# Fitting a minibinder to a WG repeat protein

A tyrosine sits in a loop, offering an aromatic ring to rest against and a hydroxyl for hydrogen bonding. It belongs to our target, a WG repeat-containing protein from Bacteroidota.

Here is the target: MKKLIFGIIITVLISACSSKKENYLIKYHEGEFDEIGVPSGYLNLKGDTIIPIGKYYYCYTDTIRNFGMVIEKGTGKIIGINNKAEHLFEVAKYDNGPDYVENELFRIIKNKLYGYANKDGEIIIEPKFKCAHPFFMGKAQVSDSCTTKTSNGRKMFLSNSWYYIDSKGNRTEK

And here is our starting minibinder, 64 residues long: MIRERVFVLDDGLYIARVEEKRDDDGDFYYRVRIMDIETEEIREYVVTNPDDLTSDKLLALLEQ

Predicted complex (target, then binder):
Amino acid sequence: MKKLIFGIIITVLISACSSKKENYLIKYHEGEFDEIGVPSGYLNLKGDTIIPIGKYYYCYTDTIRNFGMVIEKGTGKIIGINNKAEHLFEVAKYDNGPDYVENELFRIIKNKLYGYANKDGEIIIEPKFKCAHPFFMGKAQVSDSCTTKTSNGRKMFLSNSWYYIDSKGNRTEK
Amino acid sequence: MIRERVFVLDDGLYIARVEEKRDDDGDFYYRVRIMDIETEEIREYVVTNPDDLTSDKLLALLEQ
Repeated sequence: MKKLIFGIIITVLISACSSKKENYLIKYHEGEFDEIGVPSGYLNLKGDTIIPIGKYYYCYTDTIRNFGMVIEKGTGKIIGINNKAEHLFEVAKYDNGPDYVENELFRIIKNKLYGYANKDGEIIIEPKFKCAHPFFMGKAQVSDSCTTKTSNGRKMFLSNSWYYIDSKGNRTEK
Repeated sequence: MIRERVFVLDDGLYIARVEEKRDDDGDFYYRVRIMDIETEEIREYVVTNPDDLTSDKLLALLEQ
């Protein structure tokens, strides 16, 4: 029945187009680039202030379509927010910035446990690992029994019990 | 335009903003401003070698 297939396709296309532009947040700033992170906030497309200047130490994302990253004031944590300015999760650090996206996934943290989200800010693998490496070639190495040591601004995972997962979070062989 | 980078150092204790600049001769240098998150005090440094823009080297500026 071709009519049902057409209905599904049309519905999906209409929903995708209409929802994306109406909810975008556009970064705005006031003042000079003389301070730590330009004093920035976010407006919606109507020009309403959704995030006032000074709420965050720094705003990584210029246009928040579905997902953006900012530095939380008071803690210095990198956090993910959606286009309604709602807090989603902490973003893991890679070196000195937000985690590296590989295979459309990056590491997130909740309650000191690692999980993974996609570039739209959707949690794909719920936080449950004590340590987690970034994905590489479709696999990530994770551990349920692990300690973390930080030396000279670098985080090191120490564990004798690593295993691999695929991009859906299923345990796999290497 | 990518003329600046923001570093989160020492697991969130410091935020460093590194801004690429040109002097009057057209040579690049880097203005480094490091904020202590607890006090919000900002210290400013100049770095001329881009290879020194690493976590270890930026943290070491605070010990001068």

Every structure and outcome here is computed, and nothing is measured in a lab. We compare each mutant with the baseline, the best design so far, and carry its replacements forward only if it does better.

## The binder's sheet and its loops

Together, R17L, R33I and M35E are predicted to destabilize the complex. They remove two positive charges from the binder's second and third strands and add a negative one. Neither design can be placed reliably on the target, so contacts offer no explanation.

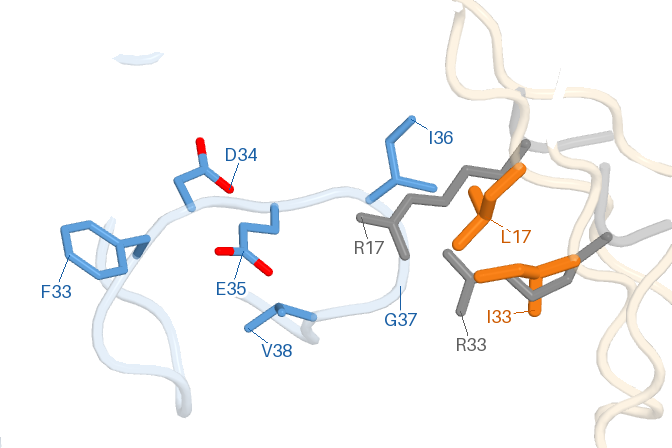
R17L and R33I with target residues Phe33 to Val38, showing old side chains in gray, new ones in orange and the target in blue. Here and below, any dashes link polar atoms that lie close in one sampled model; the text follows the consensus of the predictions, so the two can differ.

The E19G, I34K and I37V mutant is expected to bind less avidly than the baseline. It alters the second strand, the third strand and a loop. Glycine generally suits strands poorly, but with the docking still uncertain, that is only a guess at the cause.

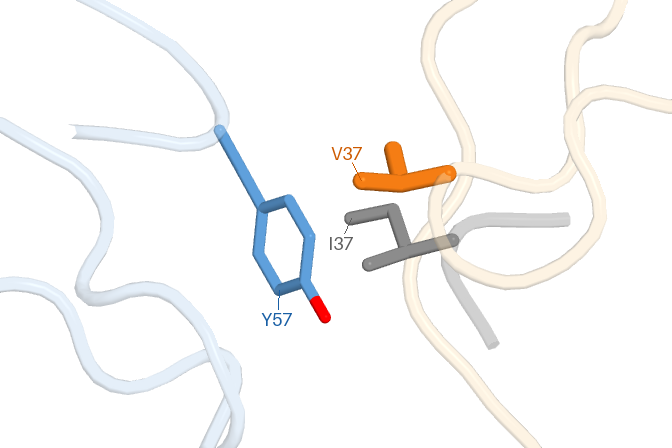
I37V near target Tyr57, with the old binder laid onto the new pose.

D11G appears, in the prediction, to compromise binding. A binder loop trades an acid for flexibility, and again we have no dependable contacts to interpret.

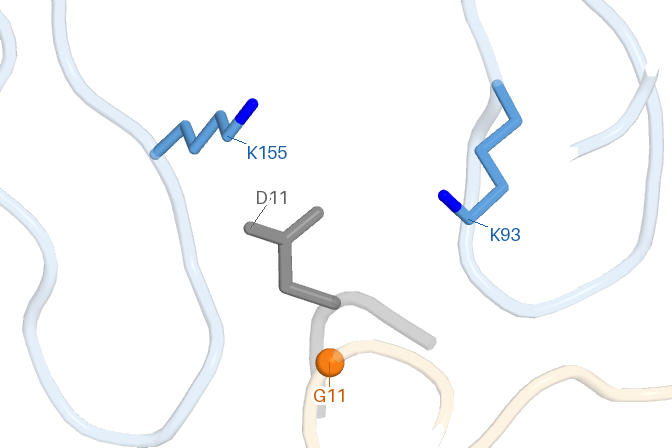
D11G with target Lys93 and Lys155.

V8E, R31D and I34V give a worse predicted binder. The first and third strands become more acidic, but the binding mode stays unresolved, and so does the reason.

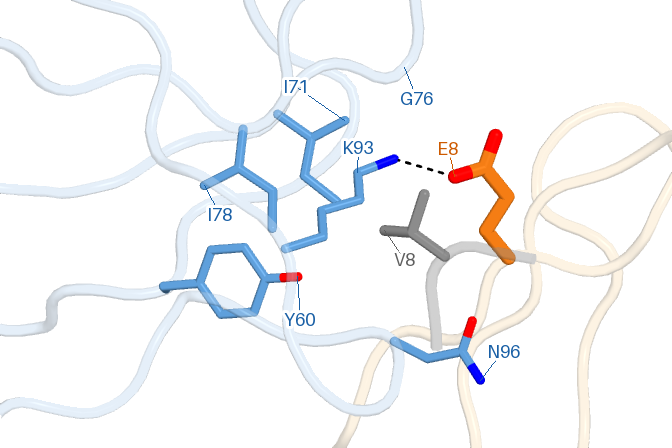
V8E with target residues including Ile78, Lys93 and Asn96.

G12N is predicted to stabilize the complex. With glycine in this loop, the binder has no settled position. Its new Asn12 hydrogen-bonds to target Lys93 and the backbone of target Thr75, so the amide plausibly helps locate it. This becomes our baseline.

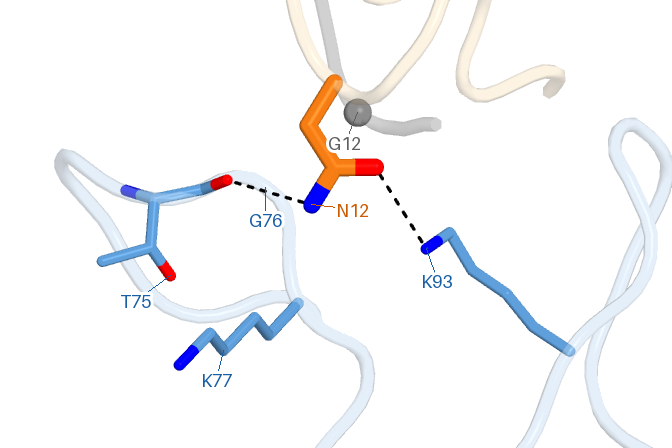
G12N with target Thr75, Gly76, Lys77 and Lys93.

## Around the target's acidic loop and tyrosines

The E19Q, R31K and E40D mutant is expected to bind far less avidly. In the baseline, binder Glu19 and Arg31 make no consistent contact, while Glu40, on the fourth strand, hydrogen-bonds to target Tyr57. The mutant no longer docks reliably. Aspartate may be too short for that bond, though we cannot separate the three replacements.

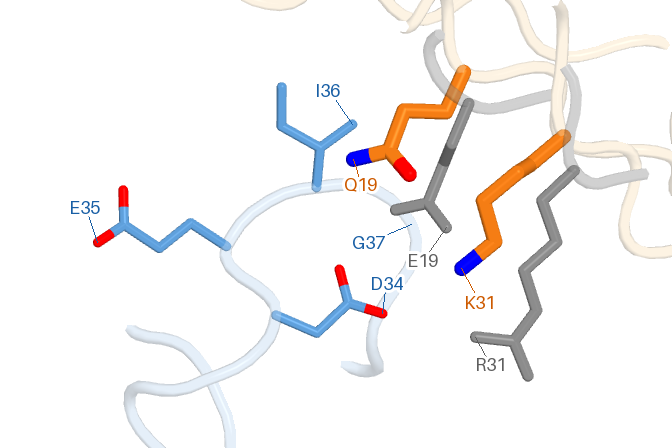
E19Q and R31K with target Asp34, Glu35, Ile36 and Gly37.

E4K appears to compromise modelled binding severely. The binder's Glu4, on the first strand, only grazes target Tyr58, yet reversing its charge leaves the placement uncertain. So faint a contact does not explain the loss.

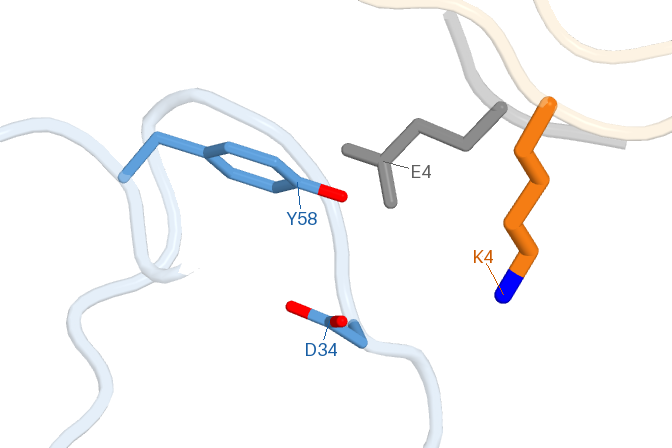
E4K with target Asp34 and Tyr58.

M35F makes a much worse predicted binder. On the binder's third strand, Met35 rests against target Tyr57, and with phenylalanine no clear arrangement emerges. Perhaps a rigid ring fits this baseline less easily than a flexible chain.

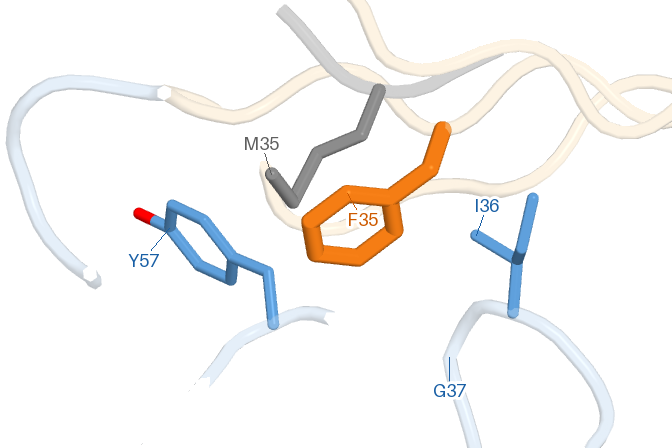
M35F with target Ile36, Gly37 and Tyr57.

I37V, on its own, destabilizes the computed complex. The binder's loop residue Ile37 lies against target Tyr57 and Gly74, whereas the valine version has no dependable placement. Valine is one carbon smaller, which suggests that reach matters here.

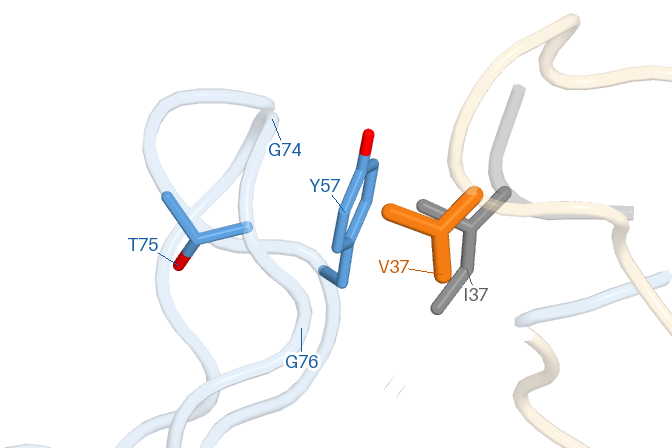
I37V with target Tyr57, Gly74, Thr75 and Gly76.

The V8K, N12E and E40F mutant is expected to bind far less avidly. In the baseline, binder Val8 touches target Lys93 and shares a backbone hydrogen bond with target Asp95, while binder Asn12 and Glu40 make the bonds we have met. The mutant loses its defined position. Lysine beside lysine could repel, and phenylalanine cannot replace the hydrogen bond to target Tyr57, so several causes are plausible.

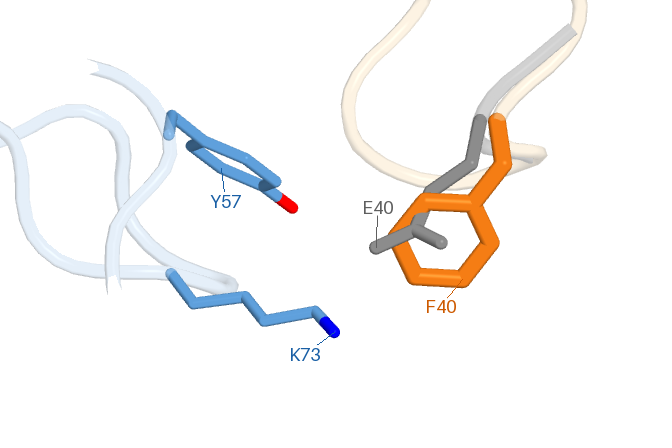
E40F with target Tyr57 and Lys73, the mutant laid onto the earlier design's pose.

N12D, R33Y and M35N appear to compromise predicted binding badly. They replace the binder's loop amide and two third-strand side chains, Arg33 against target Ile36 and Met35 against target Tyr57. No trustworthy arrangement remains. Lost packing may contribute, but no replacement is tested alone.

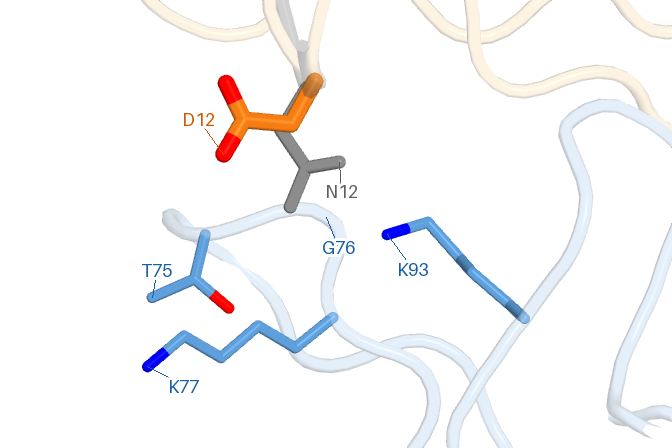
N12D with target Thr75 and Lys93, the mutant laid onto the earlier design's pose.

## The first and second strands

R17F, V18I and E19Q give a far better predicted binder. Before, on the binder's second strand, Arg17 only brushes target Gly37 and Val38, and Val18 and Glu19 have no lasting contact. Now Phe17 lies against target Gly37 and Tyr58, Ile18 grazes target Ile36, and Gln19 lightly meets target Glu35 and Ile36.

Glycine leaves room for a flat ring, and removing an acid near an acidic loop may ease repulsion. Both are inferences, and the credit belongs to the group. All three enter the baseline.

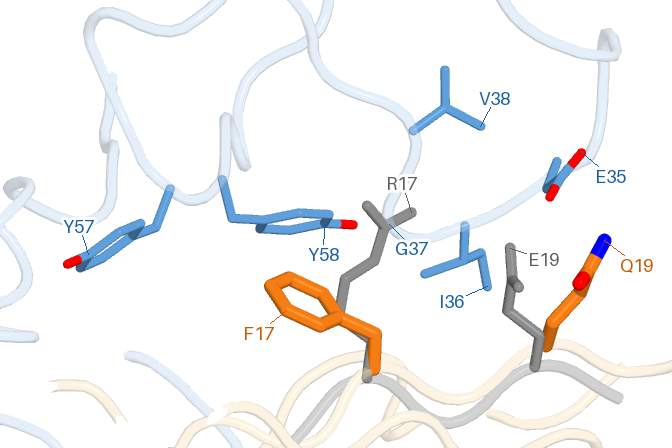
R17F and E19Q with target residues including Glu35, Ile36, Gly37 and Tyr58.

F7Y, F17V and E40F are predicted to destabilize the complex greatly. In the baseline, binder Phe7 touches target Asp95 and Asn96, Phe17 covers target Gly37 and Tyr58, and Glu40 bonds to and leans on target Tyr57. The mutant cannot be placed with confidence. The smaller valine or the lost carboxylate could be responsible, and we cannot exclude the added hydroxyl.

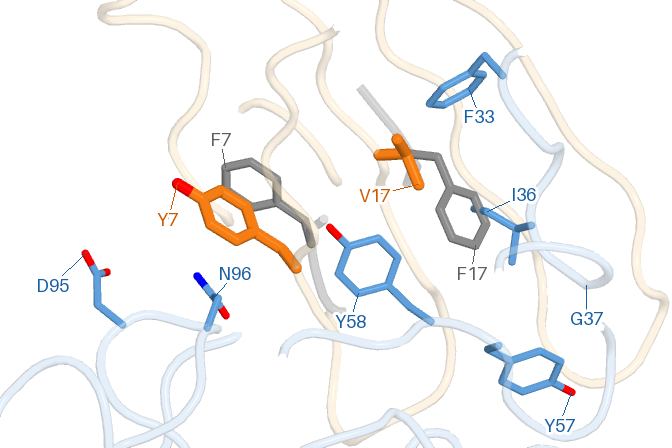
F17V and F7Y with target residues including Gly37, Tyr58, Asp95 and Asn96.

The E4K, F7M and S55A mutant is expected to bind more avidly. Binder position 4 leaves target Asn96 and, as lysine, forms a salt bridge with target Asp34, bonds to its backbone and touches target Ile36. Binder Met7 keeps the contact with target Asn96 but not Asp95. In the binder's helix, Ala55 gives up serine's hydrogen bond and packing with target Asp95 and just skims Asn96.

Elsewhere, binder Arg5 gains a salt bridge to target Asp95, while Val6 and Val8 reach target Ile36 and Ile78, respectively. The hydrogen bonds from Val8 to target Asp95 and from Asn12 to target Thr75 disappear. Remember that E4K alone fares badly in an earlier baseline, so its value seems to depend on the surrounding sequence. We keep all three replacements.

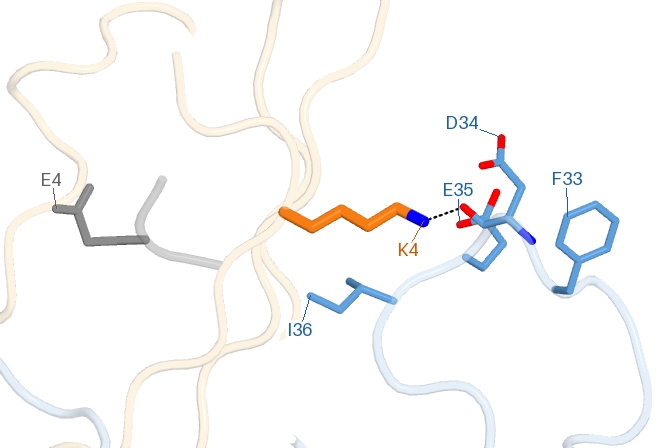
E4K with target Phe33 to Ile36, the old binder laid onto the new pose.

R5Q, V6A and F17L appear to compromise computed binding severely. Binder Gln5 loses arginine's salt bridge and hydrogen bond to target Asp95. Ala6 still touches target Tyr58 and Tyr60, and its backbone bonds to Tyr60, but it no longer reaches Ile36. Leu17 keeps target Ile36 and Tyr58 while trading Gly37 for Glu35.

Binder Lys4 and Gln19 also let go of target Ile36, and new contacts from binder Leu9, Asn12 and Ile15 evidently do not compensate. The missing charge pair and altered packing may both contribute.

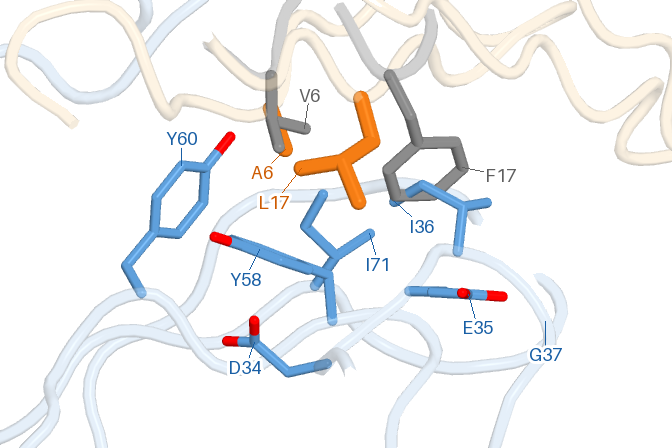
V6A and F17L with target residues including Ile36, Gly37, Tyr58 and Tyr60.

## The third strand at target Tyr57

M35F, in this baseline, brings essentially no change in predicted binding. Phenylalanine rests on target Tyr57 as methionine does, while binder Glu40 loses its hold on that tyrosine and Gln19 stops touching target Glu35. The ring may offset those losses, though the contacts do not show why it is tolerated only now. We keep methionine.

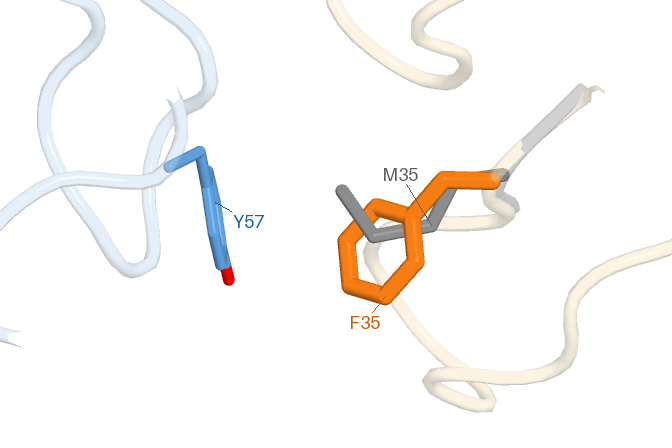
M35F with target Tyr57.

## What this target wants

The best design carries E4K, F7M, G12N, R17F, V18I, E19Q and S55A. It is predicted to bind far better than the start, through a confidently modelled interface.

Here is its sequence: MIRKRVMVLDDNLYIAFIQEKRDDDGDFYYRVRIMDIETEEIREYVVTNPDDLTADKLLALLEQ

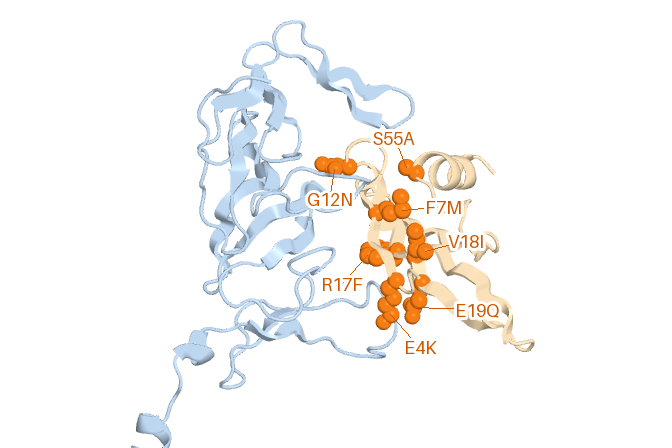
The final complex, with the target in pale blue, the binder in pale orange and side chains that differ from the start as orange spheres.

The predictions favor a sheet with a hydrophobic center. An aromatic ring at binder position 17 covers target Ile36, Gly37 and Tyr58, and binder Val6 meets target Ile36, Tyr58 and Tyr60. Binder Ile15, Met35 and Ile37 gather around target Tyr57. Binder Met7 and Val8 engage target Asn96, the valine through its backbone.

Around that center, they favor matched polar partners. Binder Lys4 pairs with target Asp34, Arg5 with target Asp95, and Lys21 and Arg31 with target Glu35. Amides at binder positions 12 and 19 bond to target Lys93 and the acidic loop's backbone, respectively, and binder Glu40 bonds to target Tyr57.

They argue against shortening binder Ile37 and, less directly because the replacements come in groups, against smaller side chains at 6 and 17, a neutral residue at 5, charge at 8, acids at 12, and aspartate or phenylalanine at 40. Lysine at 4 and phenylalanine at 35 depend on their setting, so judge them afresh in each design.